The target was the Photosynthesis system II assembly factor Ycf48/Hcf136-like domain-containing protein from Poribacteria bacterium, possibly a single domain of it.

Target sequence: MRSREGETWHALTDTDGCPLLMDQIATDGSTFYGVCASGVYQVDNRTNTWKQIAPEIPYTVTSLAVDRNTLYVGTKHNGIFRFQRNN

Starting antibody Fv, numbered sequentially along each chain: VH: QVQLQQPGAELVKPGASVKLSCKASGYTFTNRAMNWVKQRPGQGLEWIGNVLTGNGQTNYNEKFKNKATLTVDTSSSTAYMQLSSLTSDDSAFYYCVRGLIKPEHYWGQGTLVTVSA VL: EIVMTQAAPSVPVTPGESVSISCRSSKSLVDSKGNTYLNWFLQRPGQSPQLLIYRGSNRASGVPDRFSGSGSETAFTLRTSRVEAEDVGVYYCMQFDESPETFGSGTKLELK

Here is the predicted structure of the unmutated complex.
């Protein structure tokens, strides 16, 4: 996920300034969620960074969905992981 | 820097149990799963299972479900594998591995378990 | 479970040569989106395995660009150009398309 700053595009970073590229992205209309190798993340709209909200899922992730207060992460062979959002 | 520290060797008798440790440092222990891999001398590698270090949930290779028990101690950032009812077939190197199917990998140095009659 | 086959148990090489190491799977490791569920590891003498190539073709951090991975479906190749002494060791492929993750038997790269 990238943001525009002037005419230059930048990858969003984690809180340490490292760019993150997500395998899956979802939105609830107010913010964005992502999943990558190191875990599950939410965009902090104040800082425009990825904030980790759940740990690594040690399986191949195939999908990410949000329904109100719950994130669902689908895996290839290990079912669906559910996470409650922190507001 | 990430480190996974394992004891170098364990000598045990047939029929006994052994509990192998893997002390992690350099990262938030509860954010990453831990895998265990067996390597018999001169033979290939076998995945034993993993543990979700934040809640202790485990997944096992069916071949090892009745041989290995994976646990964690989050206060000491240590993963454990207990091997039960030891036989000579259990003589092997055992590695703890962070990130086995992920692009960032870290392997412990391995513990050589020798089961001696 | 998916069987991984490395038909050559060893490959002798002269320093500076290019070499290819083959790995075959009993089922396709490539999904309809083109994702490849195969990793390559090198275990140097007396050391733990280390990741060389992830997801079929992506070099791990710190791995020299003389290493490359290729292949599709059930047939995969690790190639290293201009072999150096530090490349000696046993090369393993591993699938993670389905659990349990499984490894090939290994191919030892030896200097002549």

All structures and effects on binding described here were computed, and none has been tested by experiment.

With the first substitution, light-chain Y37N, the predicted affinity fell sharply relative to the starting design. Tyr37, in CDR-L1, had rested against the target's Thr60 and Lys76. Asparagine is shorter and lacks the flat ring that can lie along a lysine side chain, so it probably could not cover that surface. The variant could not be placed reliably on the target, and the starting design remained the current lead.

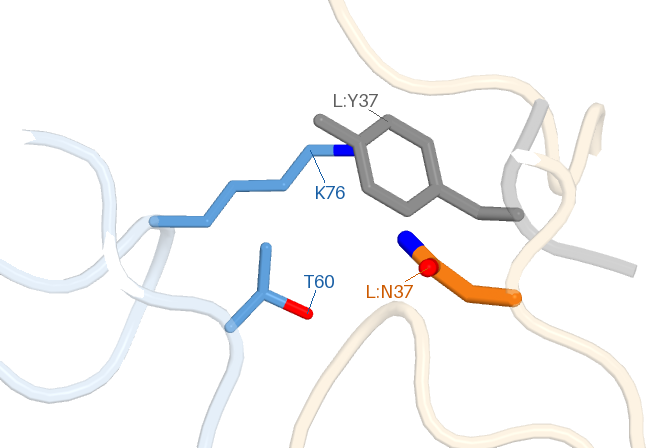
Light-chain Y37N beside the target's Thr60 and Lys76, with the old side chain in gray, the new one in orange and target residues in blue. The close-ups each come from a single predicted structure, whose polar contacts are dashed; the discussion ignores those that don't recur across predictions.

Taken alone, heavy-chain I101T was expected to bind less tightly than the current lead. Ile101, in CDR-H3, had lain against the target's Tyr59. Threonine keeps the branched shape but is smaller and more polar, which plausibly made it a poorer partner for an aromatic ring. Its own contacts were uncertain, as no dependable complex emerged.

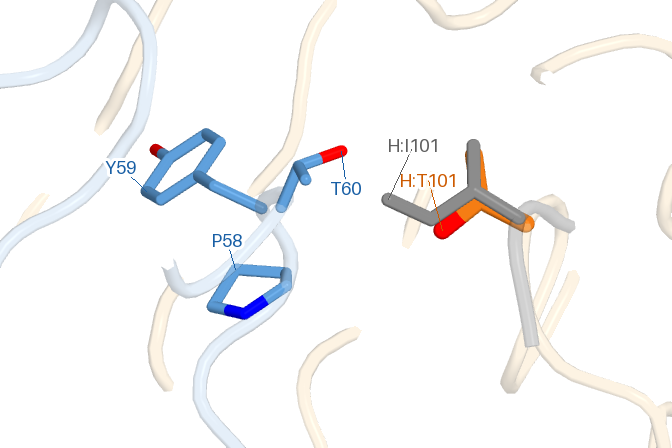
Heavy-chain I101T with the target's Pro58, Tyr59 and Thr60.

The prediction for heavy-chain R32K was a large loss in affinity. Arg32, in CDR-H1, had pressed against the target's Ser38 and Glu56, whereas the lysine variant found no well-defined binding position. Because lysine retains the positive charge, the result suggested a need for arginine's reach or its broad, flat guanidinium group.

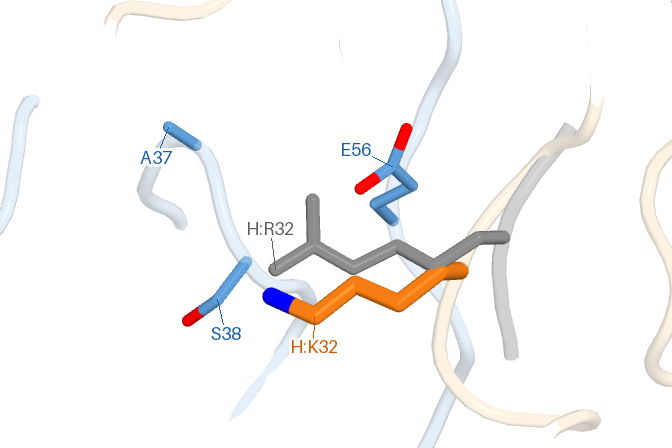
Heavy-chain R32K with the target's Ala37, Ser38 and Glu56.

By the model's reckoning, heavy-chain G99W made a much weaker binder than the current lead. Gly99, in CDR-H3, had only grazed the target's Glu56. Tryptophan put the largest side chain where there had been none and may have crowded the loop, although the modelled complex was too uncertain to show this.

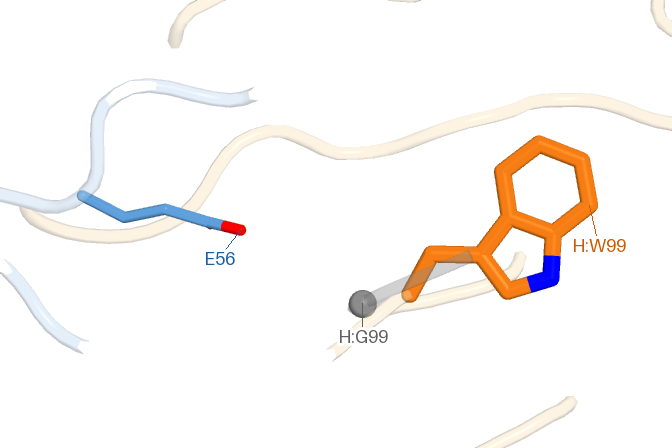
Heavy-chain G99W, laid onto the earlier design's pose, with the target's Glu56.

With heavy-chain R32L, the computed affinity dropped steeply. Leucine offered a short, nonpolar side chain where arginine had met the target's Ser38 and Glu56, and no trustworthy arrangement was obtained. Together with the lysine result, this implied that neither charge nor hydrocarbon bulk alone could stand in for arginine.

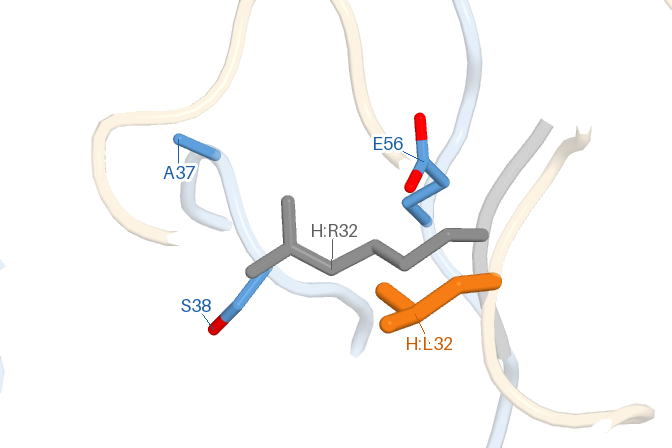
Heavy-chain R32L with the target's Ala37, Ser38 and Glu56.

On its own, heavy-chain G99N was predicted to bind far less tightly than the current lead. Asparagine is much smaller than tryptophan and could in principle hydrogen-bond to the target's Glu56, which glycine had hardly reached. Yet its placement was also unresolved, so the difficulty seemed to extend beyond very bulky side chains.

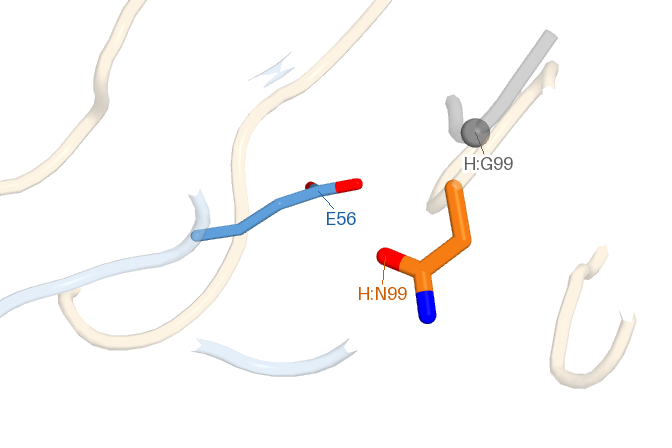
Heavy-chain G99N with the target's Glu56.

For heavy-chain G99A, the estimate was a loss in affinity, though a milder one than with tryptophan or asparagine. Even one added methyl group near the target's Glu56 left the binding position in doubt. The series suggested that glycine was valuable for its small size or for the backbone shapes it allows. None of the substitutions so far was retained.

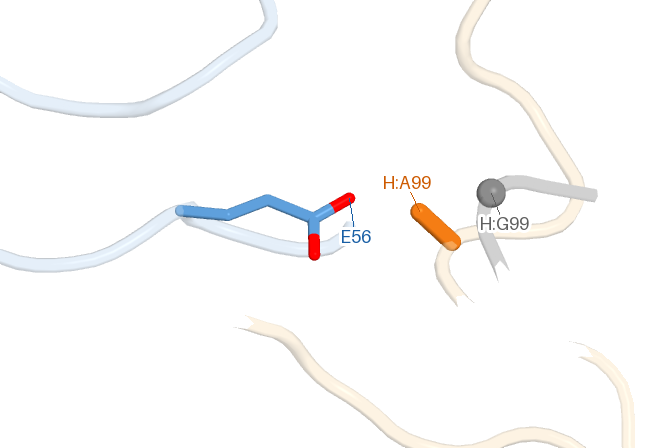
Heavy-chain G99A with the target's Glu56.

The model rated heavy-chain E104R a much stronger binder than the current lead. Glu104, in CDR-H3, had made no consistent contact with the target. Arginine hydrogen-bonded to the backbone of the target's Asp16 and lay against both Asp16 and Cys18. Heavy-chain Arg32 and Arg98 also gained salt bridges to Asp16. Reversing the charge probably removed a repulsion and let this acidic target loop settle among the binder's arginines. The variant became the current lead.

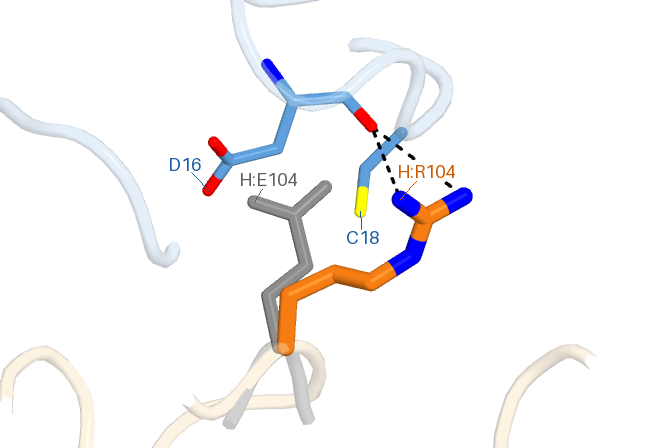
Heavy-chain E104R with the target's Asp16 and Cys18.

With light-chain S99G added in the next step, the predicted affinity rose. Ser99, in CDR-L3, had brushed the target's Asn78, and glycine made similarly faint contact with His77. Elsewhere, heavy-chain Gln57 came to rest on the target's Phe81, while heavy-chain Asn59 lost its hydrogen bond to the target's Tyr59. The local contacts did not explain the gain, but removing the side chain may have allowed a small adjustment of the whole interface. The current lead now carried both heavy-chain E104R and light-chain S99G.

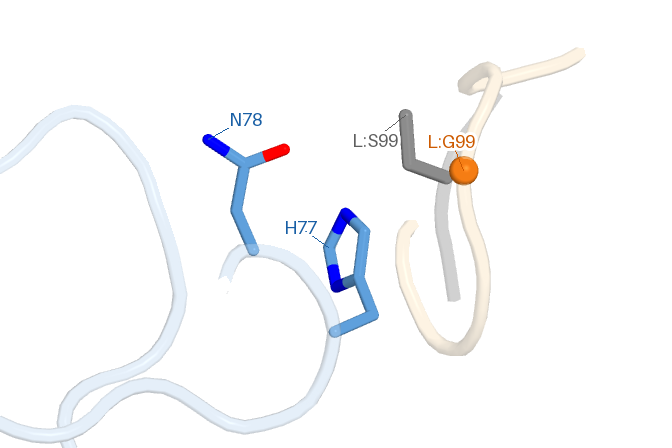
Light-chain S99G with the target's His77 and Asn78.

Tested singly on this background, heavy-chain A33V was expected to bind much less tightly. Like alanine, valine at this CDR-H1 position made a backbone hydrogen bond to the target's Glu56 and touched Pro58, and it added side-on contact with Glu56. However, heavy-chain Asn50 lost both its contact with the target's Pro58 and its hydrogen bond to Tyr59, and heavy-chain Gln57 left the target's Phe81. Heavy-chain Asn59 regained its bond to the target's Tyr59, evidently without compensating. The branched side chain appeared to wedge neighbouring CDR-H2 out of position.

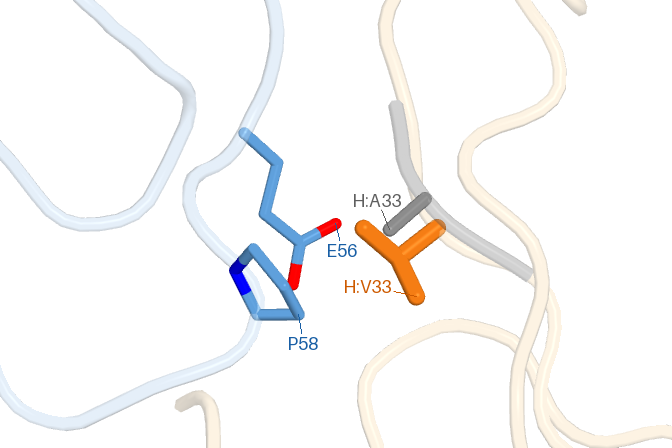
Heavy-chain A33V with the target's Glu56 and Pro58.

The forecast for light-chain G99L was a loss in affinity. Leucine reached the target's Tyr59, whereas glycine had only skimmed His77. At the same time, heavy-chain Asn50 parted from the target's Pro58, and heavy-chain Leu52 and Gln57 both parted from its Phe81. One new hydrophobic contact thus seemed to cost several others, consistent with glycine being preferred over both serine and leucine because it left room.

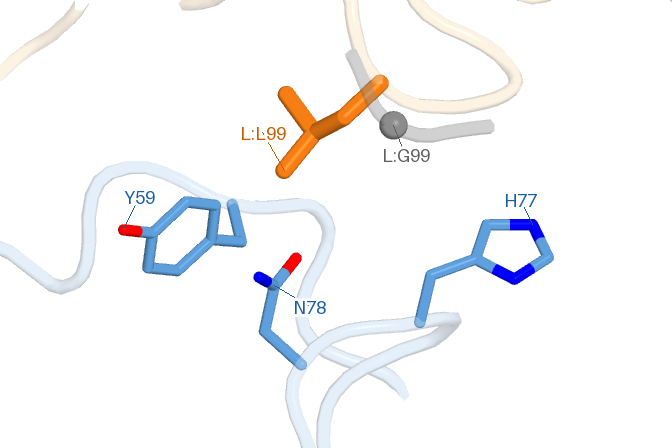
Light-chain G99L with the target's Tyr59, His77 and Asn78.

In the model, light-chain F96W was a weaker binder than the current lead. Both rings at this CDR-L3 position made only marginal contact with the target's Thr60. Heavy-chain Arg32 gained a salt bridge to the target's Glu56, but heavy-chain Asn31 and Gln57 lost contact with its Gln52 and Phe81, respectively. Heavy-chain Lys102 also lost a hydrogen bond to the backbone of the target's Tyr59. The larger ring may have nudged the surrounding loops while adding nothing itself.

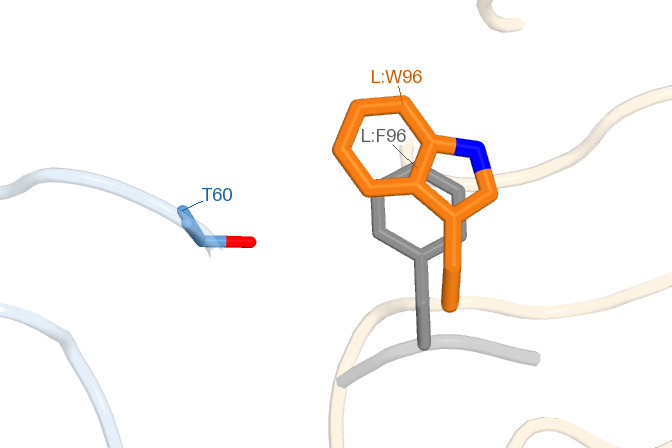
Light-chain F96W with the target's Thr60.

With heavy-chain R32K, now made in the current lead, the computed affinity again fell greatly. In this background Arg32 formed salt bridges with the target's Asp14 and Asp16 while still lying against Ser38 and Glu56. The lysine variant once more lacked a reliable placement. A guanidinium group can engage several partners at once, and lysine's single amino group probably could not do the same.

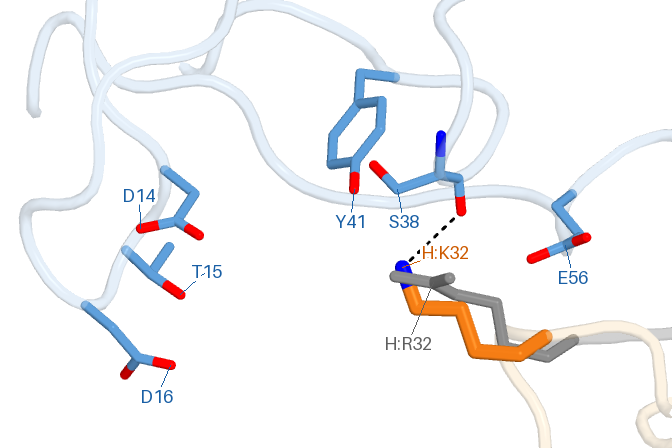
Heavy-chain R32K with the target's Asp14, Thr15, Asp16, Ser38, Tyr41 and Glu56.

By itself, light-chain E101P was predicted to bind far more weakly than the current lead. Glu101, in CDR-L3, had only lightly touched the target's Pro58 and Tyr59, so lost contacts hardly accounted for the effect. Proline restricts the backbone and, following light-chain Pro100, may have distorted the loop. No credible complex was available to confirm this.

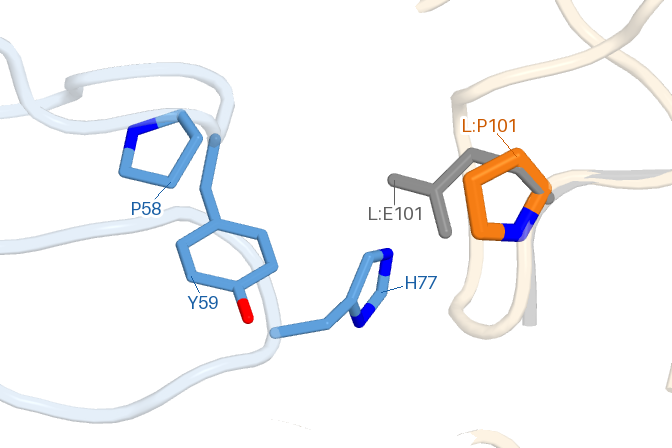
Light-chain E101P with the target's Pro58, Tyr59 and His77.

The modelled result of heavy-chain N50R was a large drop in affinity. Asn50, in CDR-H2, had sat against the target's Pro58 and hydrogen-bonded to Tyr59, while the arginine variant could not be positioned with any certainty. A long, charged side chain was probably ill suited to this close fit against uncharged residues, in contrast to the arginine introduced near the target's Asp16.

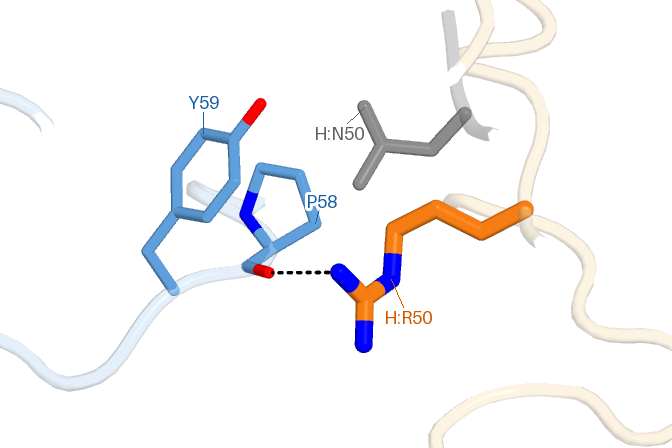
Heavy-chain N50R with the target's Pro58 and Tyr59.

By the model's estimate, light-chain Y37W was a far weaker binder than the current lead. Tryptophan preserved tyrosine's contacts with the target's Thr60 and Lys76. The losses lay in the heavy chain, where Asn31, Arg32 and Asn50 gave up contacts with the target's Gln52, Asp14 and Pro58, respectively, the second being a salt bridge. The bulkier ring may have tilted the antibody. Since asparagine had also fared badly, the site seemed to suit a ring of tyrosine's size.

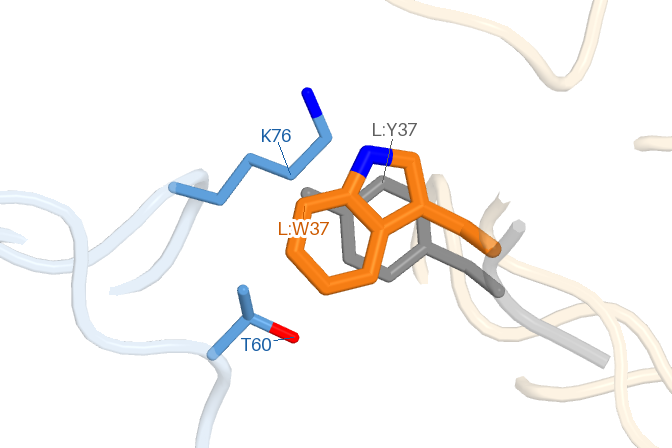
Light-chain Y37W with the target's Thr60 and Lys76.

With light-chain D97T, the predicted affinity stayed about where it was. Asp97, in CDR-L3, had formed a salt bridge with the target's Lys76. Threonine lost that bridge and made a backbone hydrogen bond to the target's His77. Either the two interactions were of similar value or the salt bridge contributed little, and the substitution was not adopted.

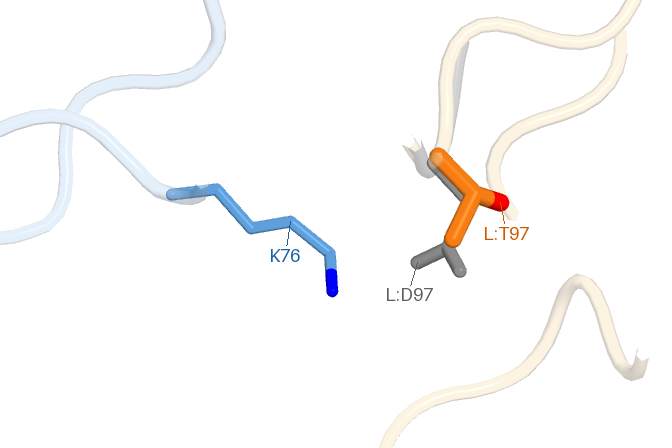
Light-chain D97T with the target's Lys76.

The best design overall therefore carried heavy-chain E104R and light-chain S99G. It was predicted to bind much more strongly than the starting design, with moderate confidence in the modelled interface.

Final sequence: VH: QVQLQQPGAELVKPGASVKLSCKASGYTFTNRAMNWVKQRPGQGLEWIGNVLTGNGQTNYNEKFKNKATLTVDTSSSTAYMQLSSLTSDDSAFYYCVRGLIKPRHYWGQGTLVTVSA VL: EIVMTQAAPSVPVTPGESVSISCRSSKSLVDSKGNTYLNWFLQRPGQSPQLLIYRGSNRASGVPDRFSGSGSETAFTLRTSRVEAEDVGVYYCMQFDEGPETFGSGTKLELK

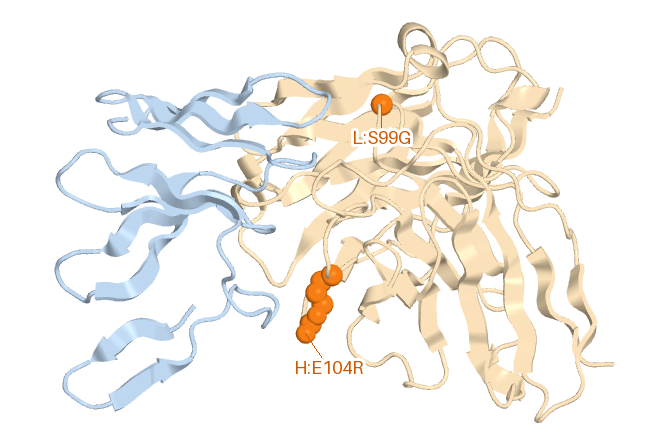
The whole final complex, with the target in pale blue, the binder in pale orange and side chains that differ from the start as orange spheres.

Against this target, the predictions favored arginines around the acidic loop bearing Asp14 and Asp16, supplied by heavy-chain Arg32, Arg98 and Arg104. Neither lysine nor leucine could replace Arg32, and arginine was much preferred to glutamate at heavy-chain position 104. The target's stretch from Glu56 to Tyr59 formed the centre of the modelled interface. It was held by backbone hydrogen bonds involving heavy-chain Asn31, Ala33 and Lys102, by the compact polar heavy-chain Asn50 and by the hydrophobic heavy-chain Ile101. On either side, heavy-chain Leu52 and Gln57 met the target's Phe81, and light-chain Tyr37 covered its Thr60 and Lys76, where tyrosine outperformed both a smaller and a larger residue. The charge on light-chain Asp97 appeared dispensable.

The predictions also favored leaving room, with glycine at position 99 of both chains, alanine at heavy-chain position 33 and phenylalanine rather than tryptophan at light-chain position 96. They argued against proline at light-chain position 101, arginine at heavy-chain position 50, and added bulk that gained a local contact at the expense of several elsewhere.